Minibinder design against a Nocardia HAD family hydrolase

The target was a HAD family hydrolase from Nocardia, possibly a single domain of it.

Target sequence: MKLLVWEVDNALWDGVVCDSTAGALRPEAARSLRILAERGVMHAVASRGEWGWTVDQLRRHGLAERFAVVEAGWGRKSAAIGRIAQTLGVNLEQVGYLDAEPLERSEVAHALPQVRCYAARHVDVLAALQEFRAPVGDVPPPTSPMGFSHIHAR

Starting binder sequence: SEEERKEAATELLKKGVMKYIKEFIKQGKYDTAKRLANYAMEHYRKYMPNGEEKAEEFKKEAEEFASQ

Folding the sequences together gives this model.
Amino acid sequence: MKLLVWEVDNALWDGVVCDSTAGALRPEAARSLRILAERGVMHAVASRGEWGWTVDQLRRHGLAERFAVVEAGWGRKSAAIGRIAQTLGVNLEQVGYLDAEPLERSEVAHALPQVRCYAARHVDVLAALQEFRAPVGDVPPPTSPMGFSHIHAR
Amino acid sequence: SEEERKEAATELLKKGVMKYIKEFIKQGKYDTAKRLANYAMEHYRKYMPNGEEKAEEFKKEAEEFASQ
């Protein structure tokens, strides 16, 4: 996978962003996001919340710099994912989508059958899946030059 | 204020997106870098109080890096 697109409500944090109140960060989601970013997986958001509050919630959890694209709105998730993939130059078969809502995952799976959908309750195992273990050869993560580095902590 | 927090958050998002753009440029993916920059600027114009000014600053930084 070269790109993981997130619905963030009840996936990255508990609850739905609706104002300036921060939801509790899910530690397993934050850990998986970091691990996948270190492997060169790009991250984007496709959410239904208000854009500014969504970005502020990401900032409050120290994650605003991790995402290449943040889309928020009431359109179809498949349309948002298609735009994100086109913008980032990623083929749909290399796109994952994480969402807590089974109806949202079902809509994406039907409209974009090449996209792999993941239930948010399984976020902690994404890094162990074969599709996420291979290095991304085209684009390193923007926060570090992650080709694989053998720099071990002493 | 609420608007000041959203603006601060947007500035951090811009820093992250600029790093992605610079990596695409380093890899010779100029069309991708341009698409991402245009996409980002449209969002800044739409959602930021000084959106046009912020979009122009962002564009200049990307162009200066690309010319190196």

All structures and effects on binding described here were computed by a prediction model, and none was measured in a laboratory.

Step 1. Y47Q made predicted binding much weaker than in the starting design. Tyr47, in the binder's second helix, had rested against target Trp51, and glutamine still did, although binder Val17 lost touch with target Ala68. Giving up an aromatic ring may have mattered, but the contacts did not explain so large a drop. Tyr47 stayed.

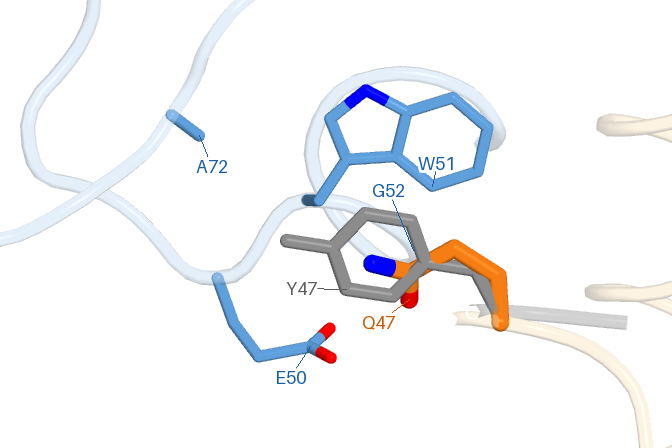
Y47Q near target Glu50, Trp51 and Gly52, with the old side chain in gray, the new one in orange and target residues in blue. These views use one predicted model apiece and draw its polar contacts as dashes; the text goes by what most predictions agree on, which may be fewer bonds.

Step 2. Y20I gave a poorer predicted binder and was dropped. In the first helix, Tyr20 had lain against target Met42, Phe67 and Ala68 and hydrogen-bonded to the Arg66 backbone. Isoleucine, shorter and without a hydroxyl, reached only Ala68. The binder shifted, and its Val17 left Ala68. Hydrophobic character alone was apparently insufficient here.

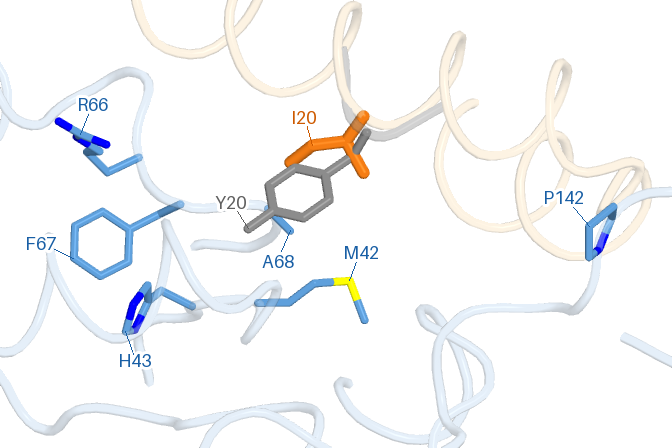
Y20I with target Met42, Arg66, Phe67 and Ala68.

Step 3. A40G scored about level with the best design so far and was not kept. Neither residue at this second-helix position touched the target steadily. The binder nevertheless moved: its Glu2 and Lys6 lost contacts, while its Arg5 and Ala8 met target Gly52 and Val55.

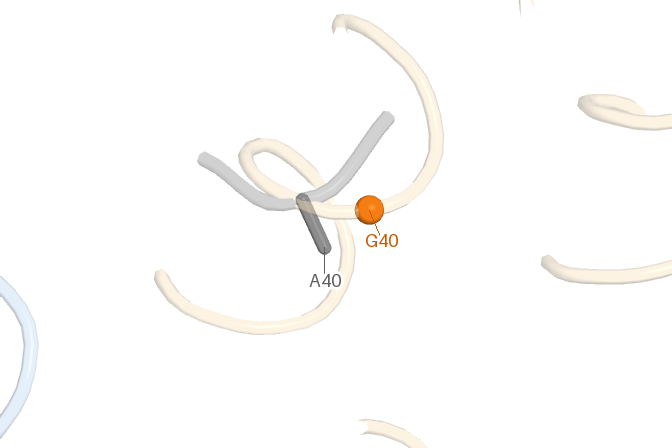
A40G, with no target residue near enough to draw.

Step 4. With Y20W, predicted binding was weaker, so tyrosine remained. Tryptophan still covered target Met42 and Ala68 but lost Phe67 and the hydrogen bond to the Arg66 backbone. Binder Leu13 and Val17 also lost contacts. Together with step 2, this suggested that the site suited tyrosine's particular shape and hydroxyl.

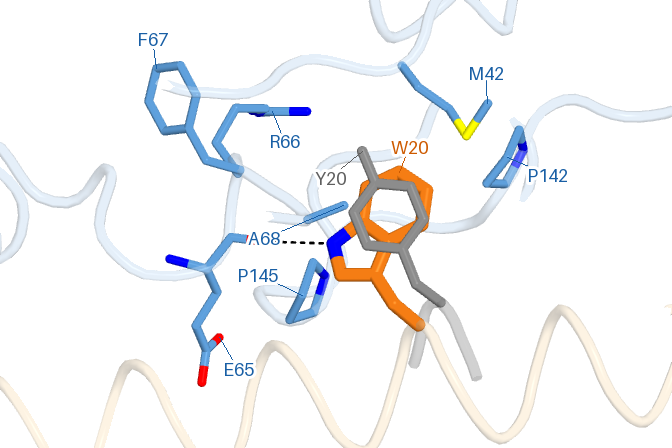
Y20W with target Met42, Arg66, Phe67 and Ala68.

Step 5. K6A was predicted to be tolerated but was not adopted. Lys6, early in the first helix, had formed a salt bridge with target Glu50 and leaned on Gly52 and Trp53. Alanine made no steady contact. The binder shifted and its Glu4 paired with target Arg60, which may have offset the loss.

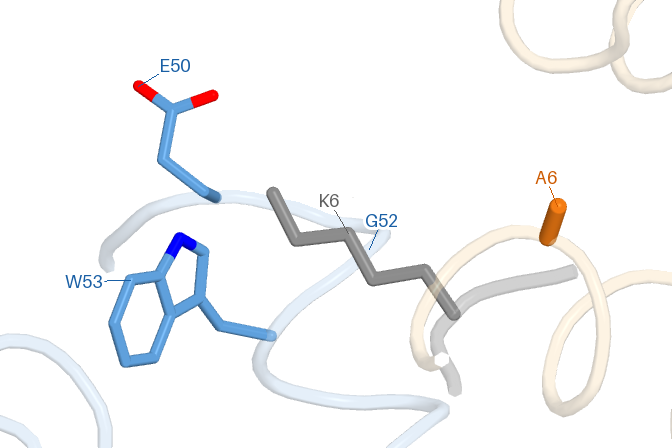
K6A with target Glu50, Gly52 and Trp53.

Step 6. E23D left predicted binding essentially unchanged, and Glu23 stayed. The replacement shortened a first-helix side chain while preserving its charge, and neither version engaged the target consistently.

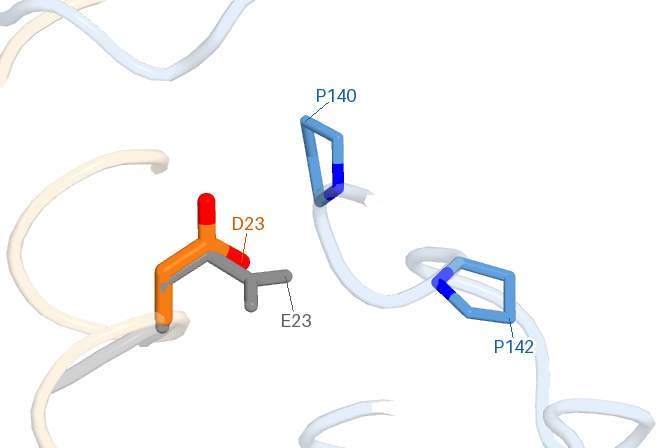
E23D with target Pro140 and Pro142.

Step 7. L12N scored below the best design so far and was discarded. Leu12, in the first helix, had packed against target Arg59 and Glu65. Asparagine touched Arg59 and Ala64 and hydrogen-bonded to Glu65. The new bond may not have repaid the cost of stripping water from a polar amide.

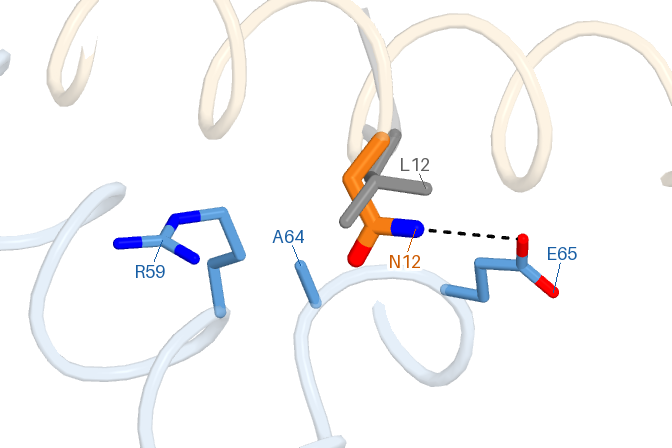
L12N with target Arg59, Ala64 and Glu65.

Step 8. A8S/G16F/Y20W was predicted to be very damaging, and none of these first-helix replacements was kept. Ser8 lost alanine's faint contact with target Arg59. Phe16 pressed on target Ala64 and Glu65, where glycine had only grazed Glu65. Trp20 hydrogen-bonded to the backbone of Glu65 instead of Arg66, and the binder shifted away from its Trp53 contacts. Y20W had been unfavorable alone, but the further loss could not be assigned to one replacement.

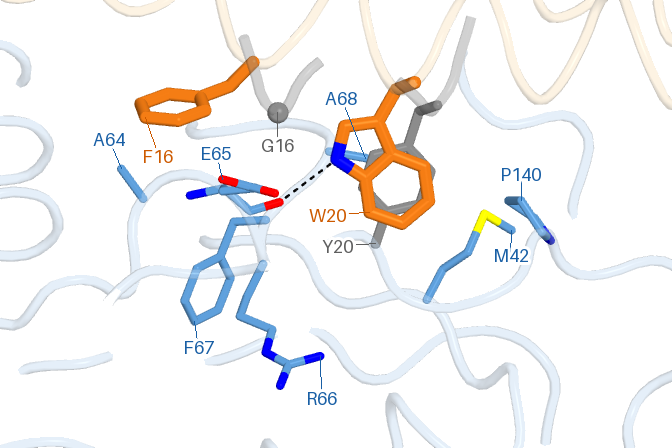
G16F and Y20W with target Met42, Ala64, Glu65, Arg66 and Ala68.

Step 9. K15Y strengthened predicted binding and became the best design so far. Both residues at this first-helix position only brushed target Glu65, so local contacts did not explain the gain. The binder repositioned, trading the salt bridge between its Lys6 and target Glu50 for bridges from its Glu4 and Arg5 to target Arg60 and Asp19.

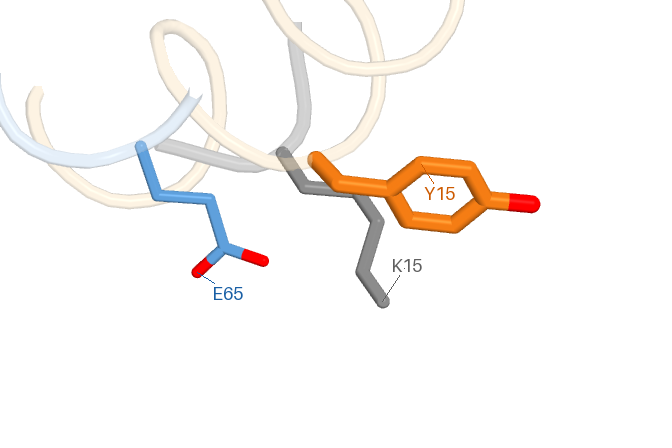
K15Y with target Glu65.

Step 10. K14M/Y15K/Y47N produced a better predicted binder still and was carried forward, undoing step 9's replacement. Lys14 had made no steady contact, whereas Met14 packed on target Trp51, as did Asn47 in place of tyrosine. Lys15 remained marginal at target Glu65, and the binder shifted so that its Lys6 regained target Glu50. Methionine's flexible, nonpolar chain suits an indole ring and may have compensated for the tyrosine, whose loss was costly in step 1. Neither Met14 nor Asn47 was tested alone.

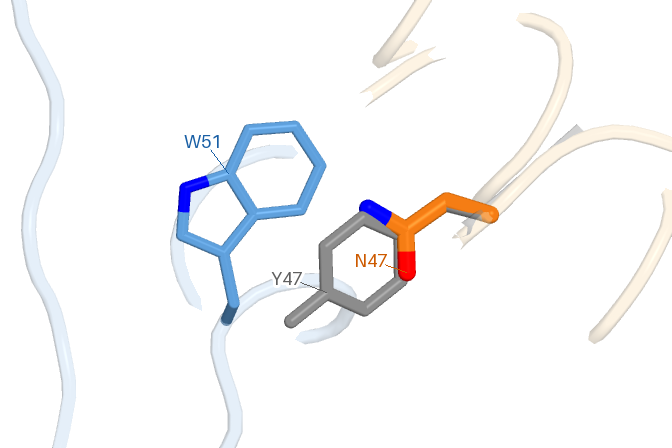
Y47N with target Trp51, the old binder overlaid on the new pose.

Step 11. K26S made no appreciable difference to predicted binding and was set aside. This first-helix position had no steady target contact with either side chain. Elsewhere, binder Glu2 drew near the like-charged target Asp19.

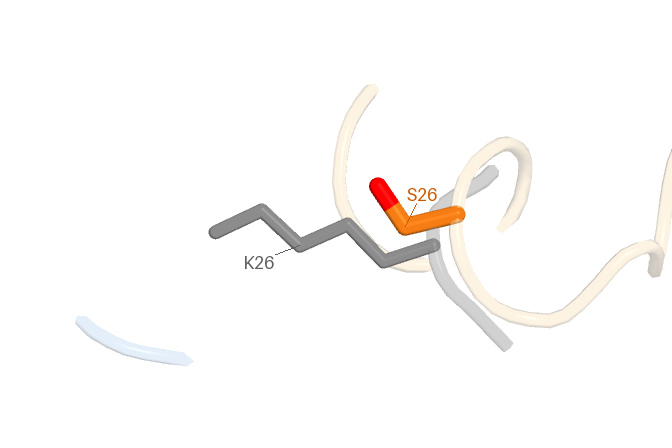
K26S, with no target residue within drawing range.

Step 12. For A33G/K34L/R35K, all in the second helix, predicted binding was weaker, and the set was rejected. Positions 33 and 34 had no steady target contact before or after. Arg35 had hydrogen-bonded to the backbone of target Gln86 and Thr87, while lysine only packed on Thr87. Losing arginine's multiple hydrogen-bond donors was a plausible cause, though glycine could also have loosened the helix.

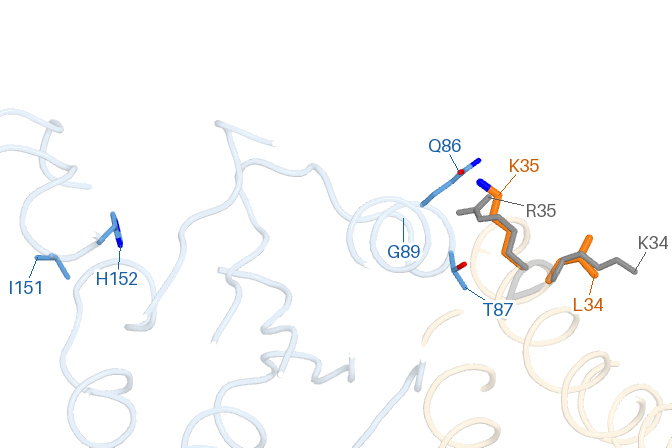
K34L and R35K with target Gln86, Thr87 and Gly89.

Step 13. E2M scored on a par with the best design so far and was not retained. At the binder's N-terminal end, glutamate had skimmed target Ser20 and Trp53. Methionine settled on Trp53, but this peripheral contact brought no evident benefit.

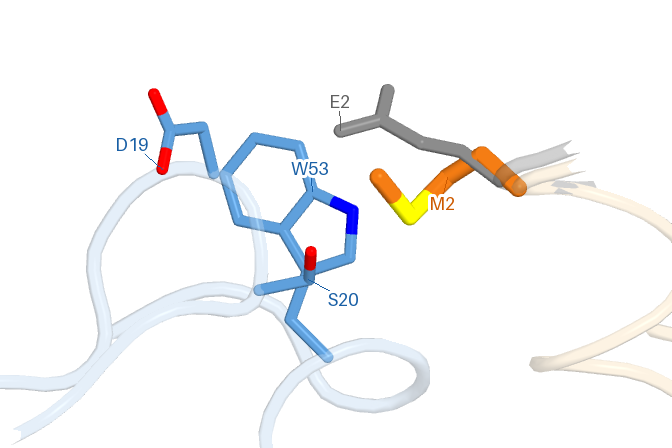
E2M with target Asp19, Ser20 and Trp53.

Step 14. K6L/L12A/A33L was predicted to be neutral and went no further. Leu6 exchanged lysine's contacts with target Glu50, Gly52 and Trp53 for packing on Trp51. Ala12 kept target Arg59 but lost Ala64 and Glu65, and position 33 stayed out of contact. Binder Thr10 and Met14 left Trp51, while binder Leu13 gained target Phe67. Gains and losses may have cancelled.

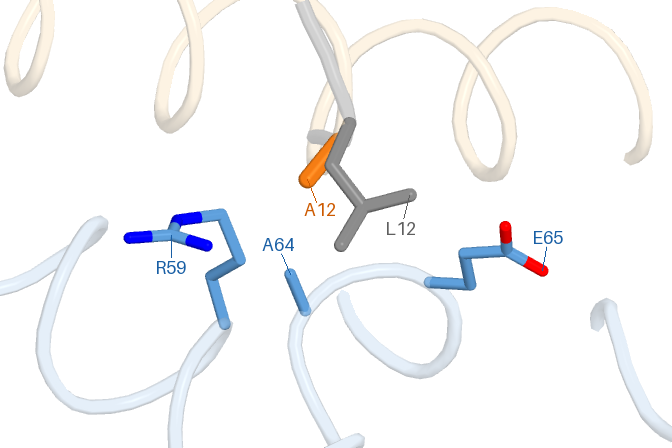
L12A with target Arg59, Ala64 and Glu65.

Step 15. L13H was predicted to be advantageous and became the best design so far. In the middle of the first helix, Leu13 had packed against target Trp51, Val55 and Val70. Histidine kept the first two and added hydrogen bonds to the backbone of target Ala64 and Phe67, although binder Leu12 lost Ala64 and Glu65. The imidazole probably helped by packing while also satisfying polar groups in the target loop.

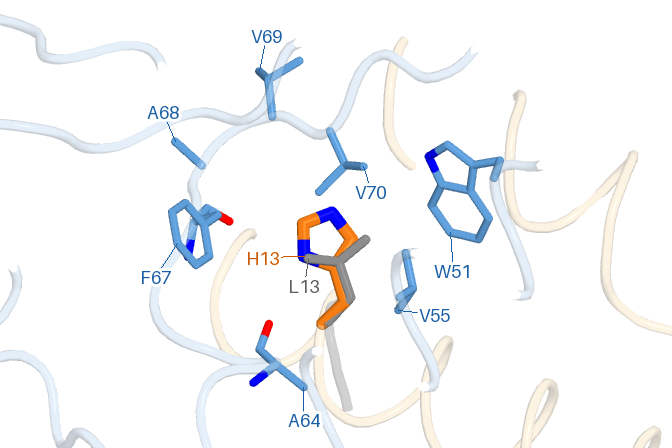
L13H with target Trp51, Val55, Ala64, Phe67 and Val70.

Step 16. V17D scored far below the best design so far and was abandoned. Val17, a helical turn beyond His13, had lightly touched target Phe67 and Ala68. With aspartate, the model could not place the binder confidently, so no new contacts could be read. A negative charge beside these nonpolar residues was probably unfavorable.

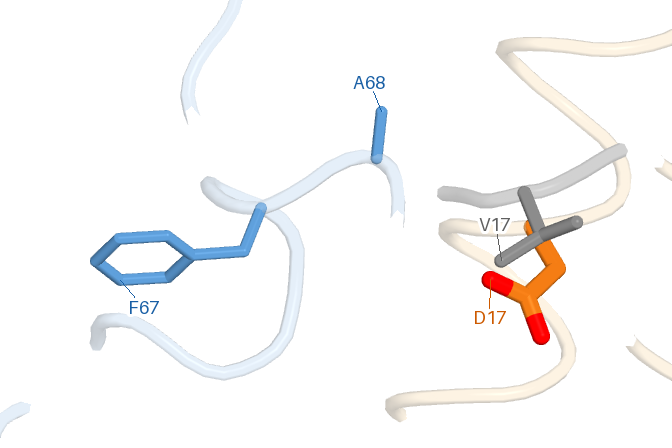
V17D with target Phe67 and Ala68.

Step 17. V17A was predicted to be tolerated, with no clear gain, so valine stayed. Alanine just reached target Ala68 and no longer met Phe67, while binder His13, Tyr20 and Gln27 picked up contacts. Aspartate's effect therefore seemed to reflect its charge or polarity more than the loss of valine's bulk.

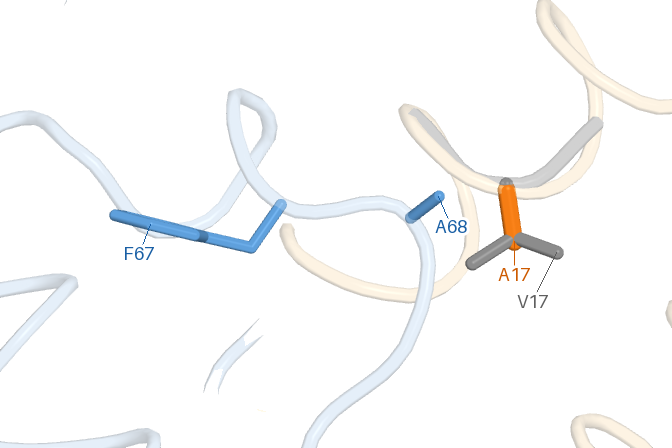
V17A with target Phe67 and Ala68.

The best design overall came from step 15 and carried L13H/K14M/Y47N. It was a much better predicted binder than the starting design, and its interface was modelled with confidence.

Final binder sequence: SEEERKEAATELHMKGVMKYIKEFIKQGKYDTAKRLANYAMEHYRKNMPNGEEKAEEFKKEAEEFASQ

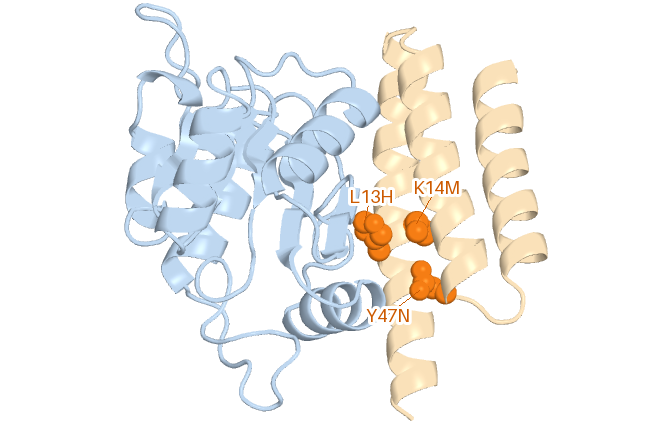
The final complex, with the target in pale blue, the binder in pale orange and side chains differing from the start as orange spheres.

The predictions favored a binder that surrounded target Trp51, here with Thr10, His13, Met14, His43 and Asn47, and also hydrogen-bonded to the backbone of the target's Ala64 to Ala68 loop. Rings able to both pack and hydrogen-bond did best beside that loop: histidine at binder position 13, and tyrosine, rather than isoleucine or tryptophan, at 20. Small or medium nonpolar side chains suited position 17 and apparently 12. Methionine at 14 and asparagine at 47 were supported only in combination, and arginine at 35 only tentatively. Binder Phe24, Thr32 and Leu36 covered target Leu88 and Tyr39 met target Val69, but these were never varied.

Binder positions 2, 6, 23, 26 and 40 accepted the replacements tried, and even the Lys6 salt bridge appeared dispensable. The predictions argued against aspartate at 17, asparagine at 12, glutamine as a lone replacement for Tyr47, and the loss of tyrosine at 20.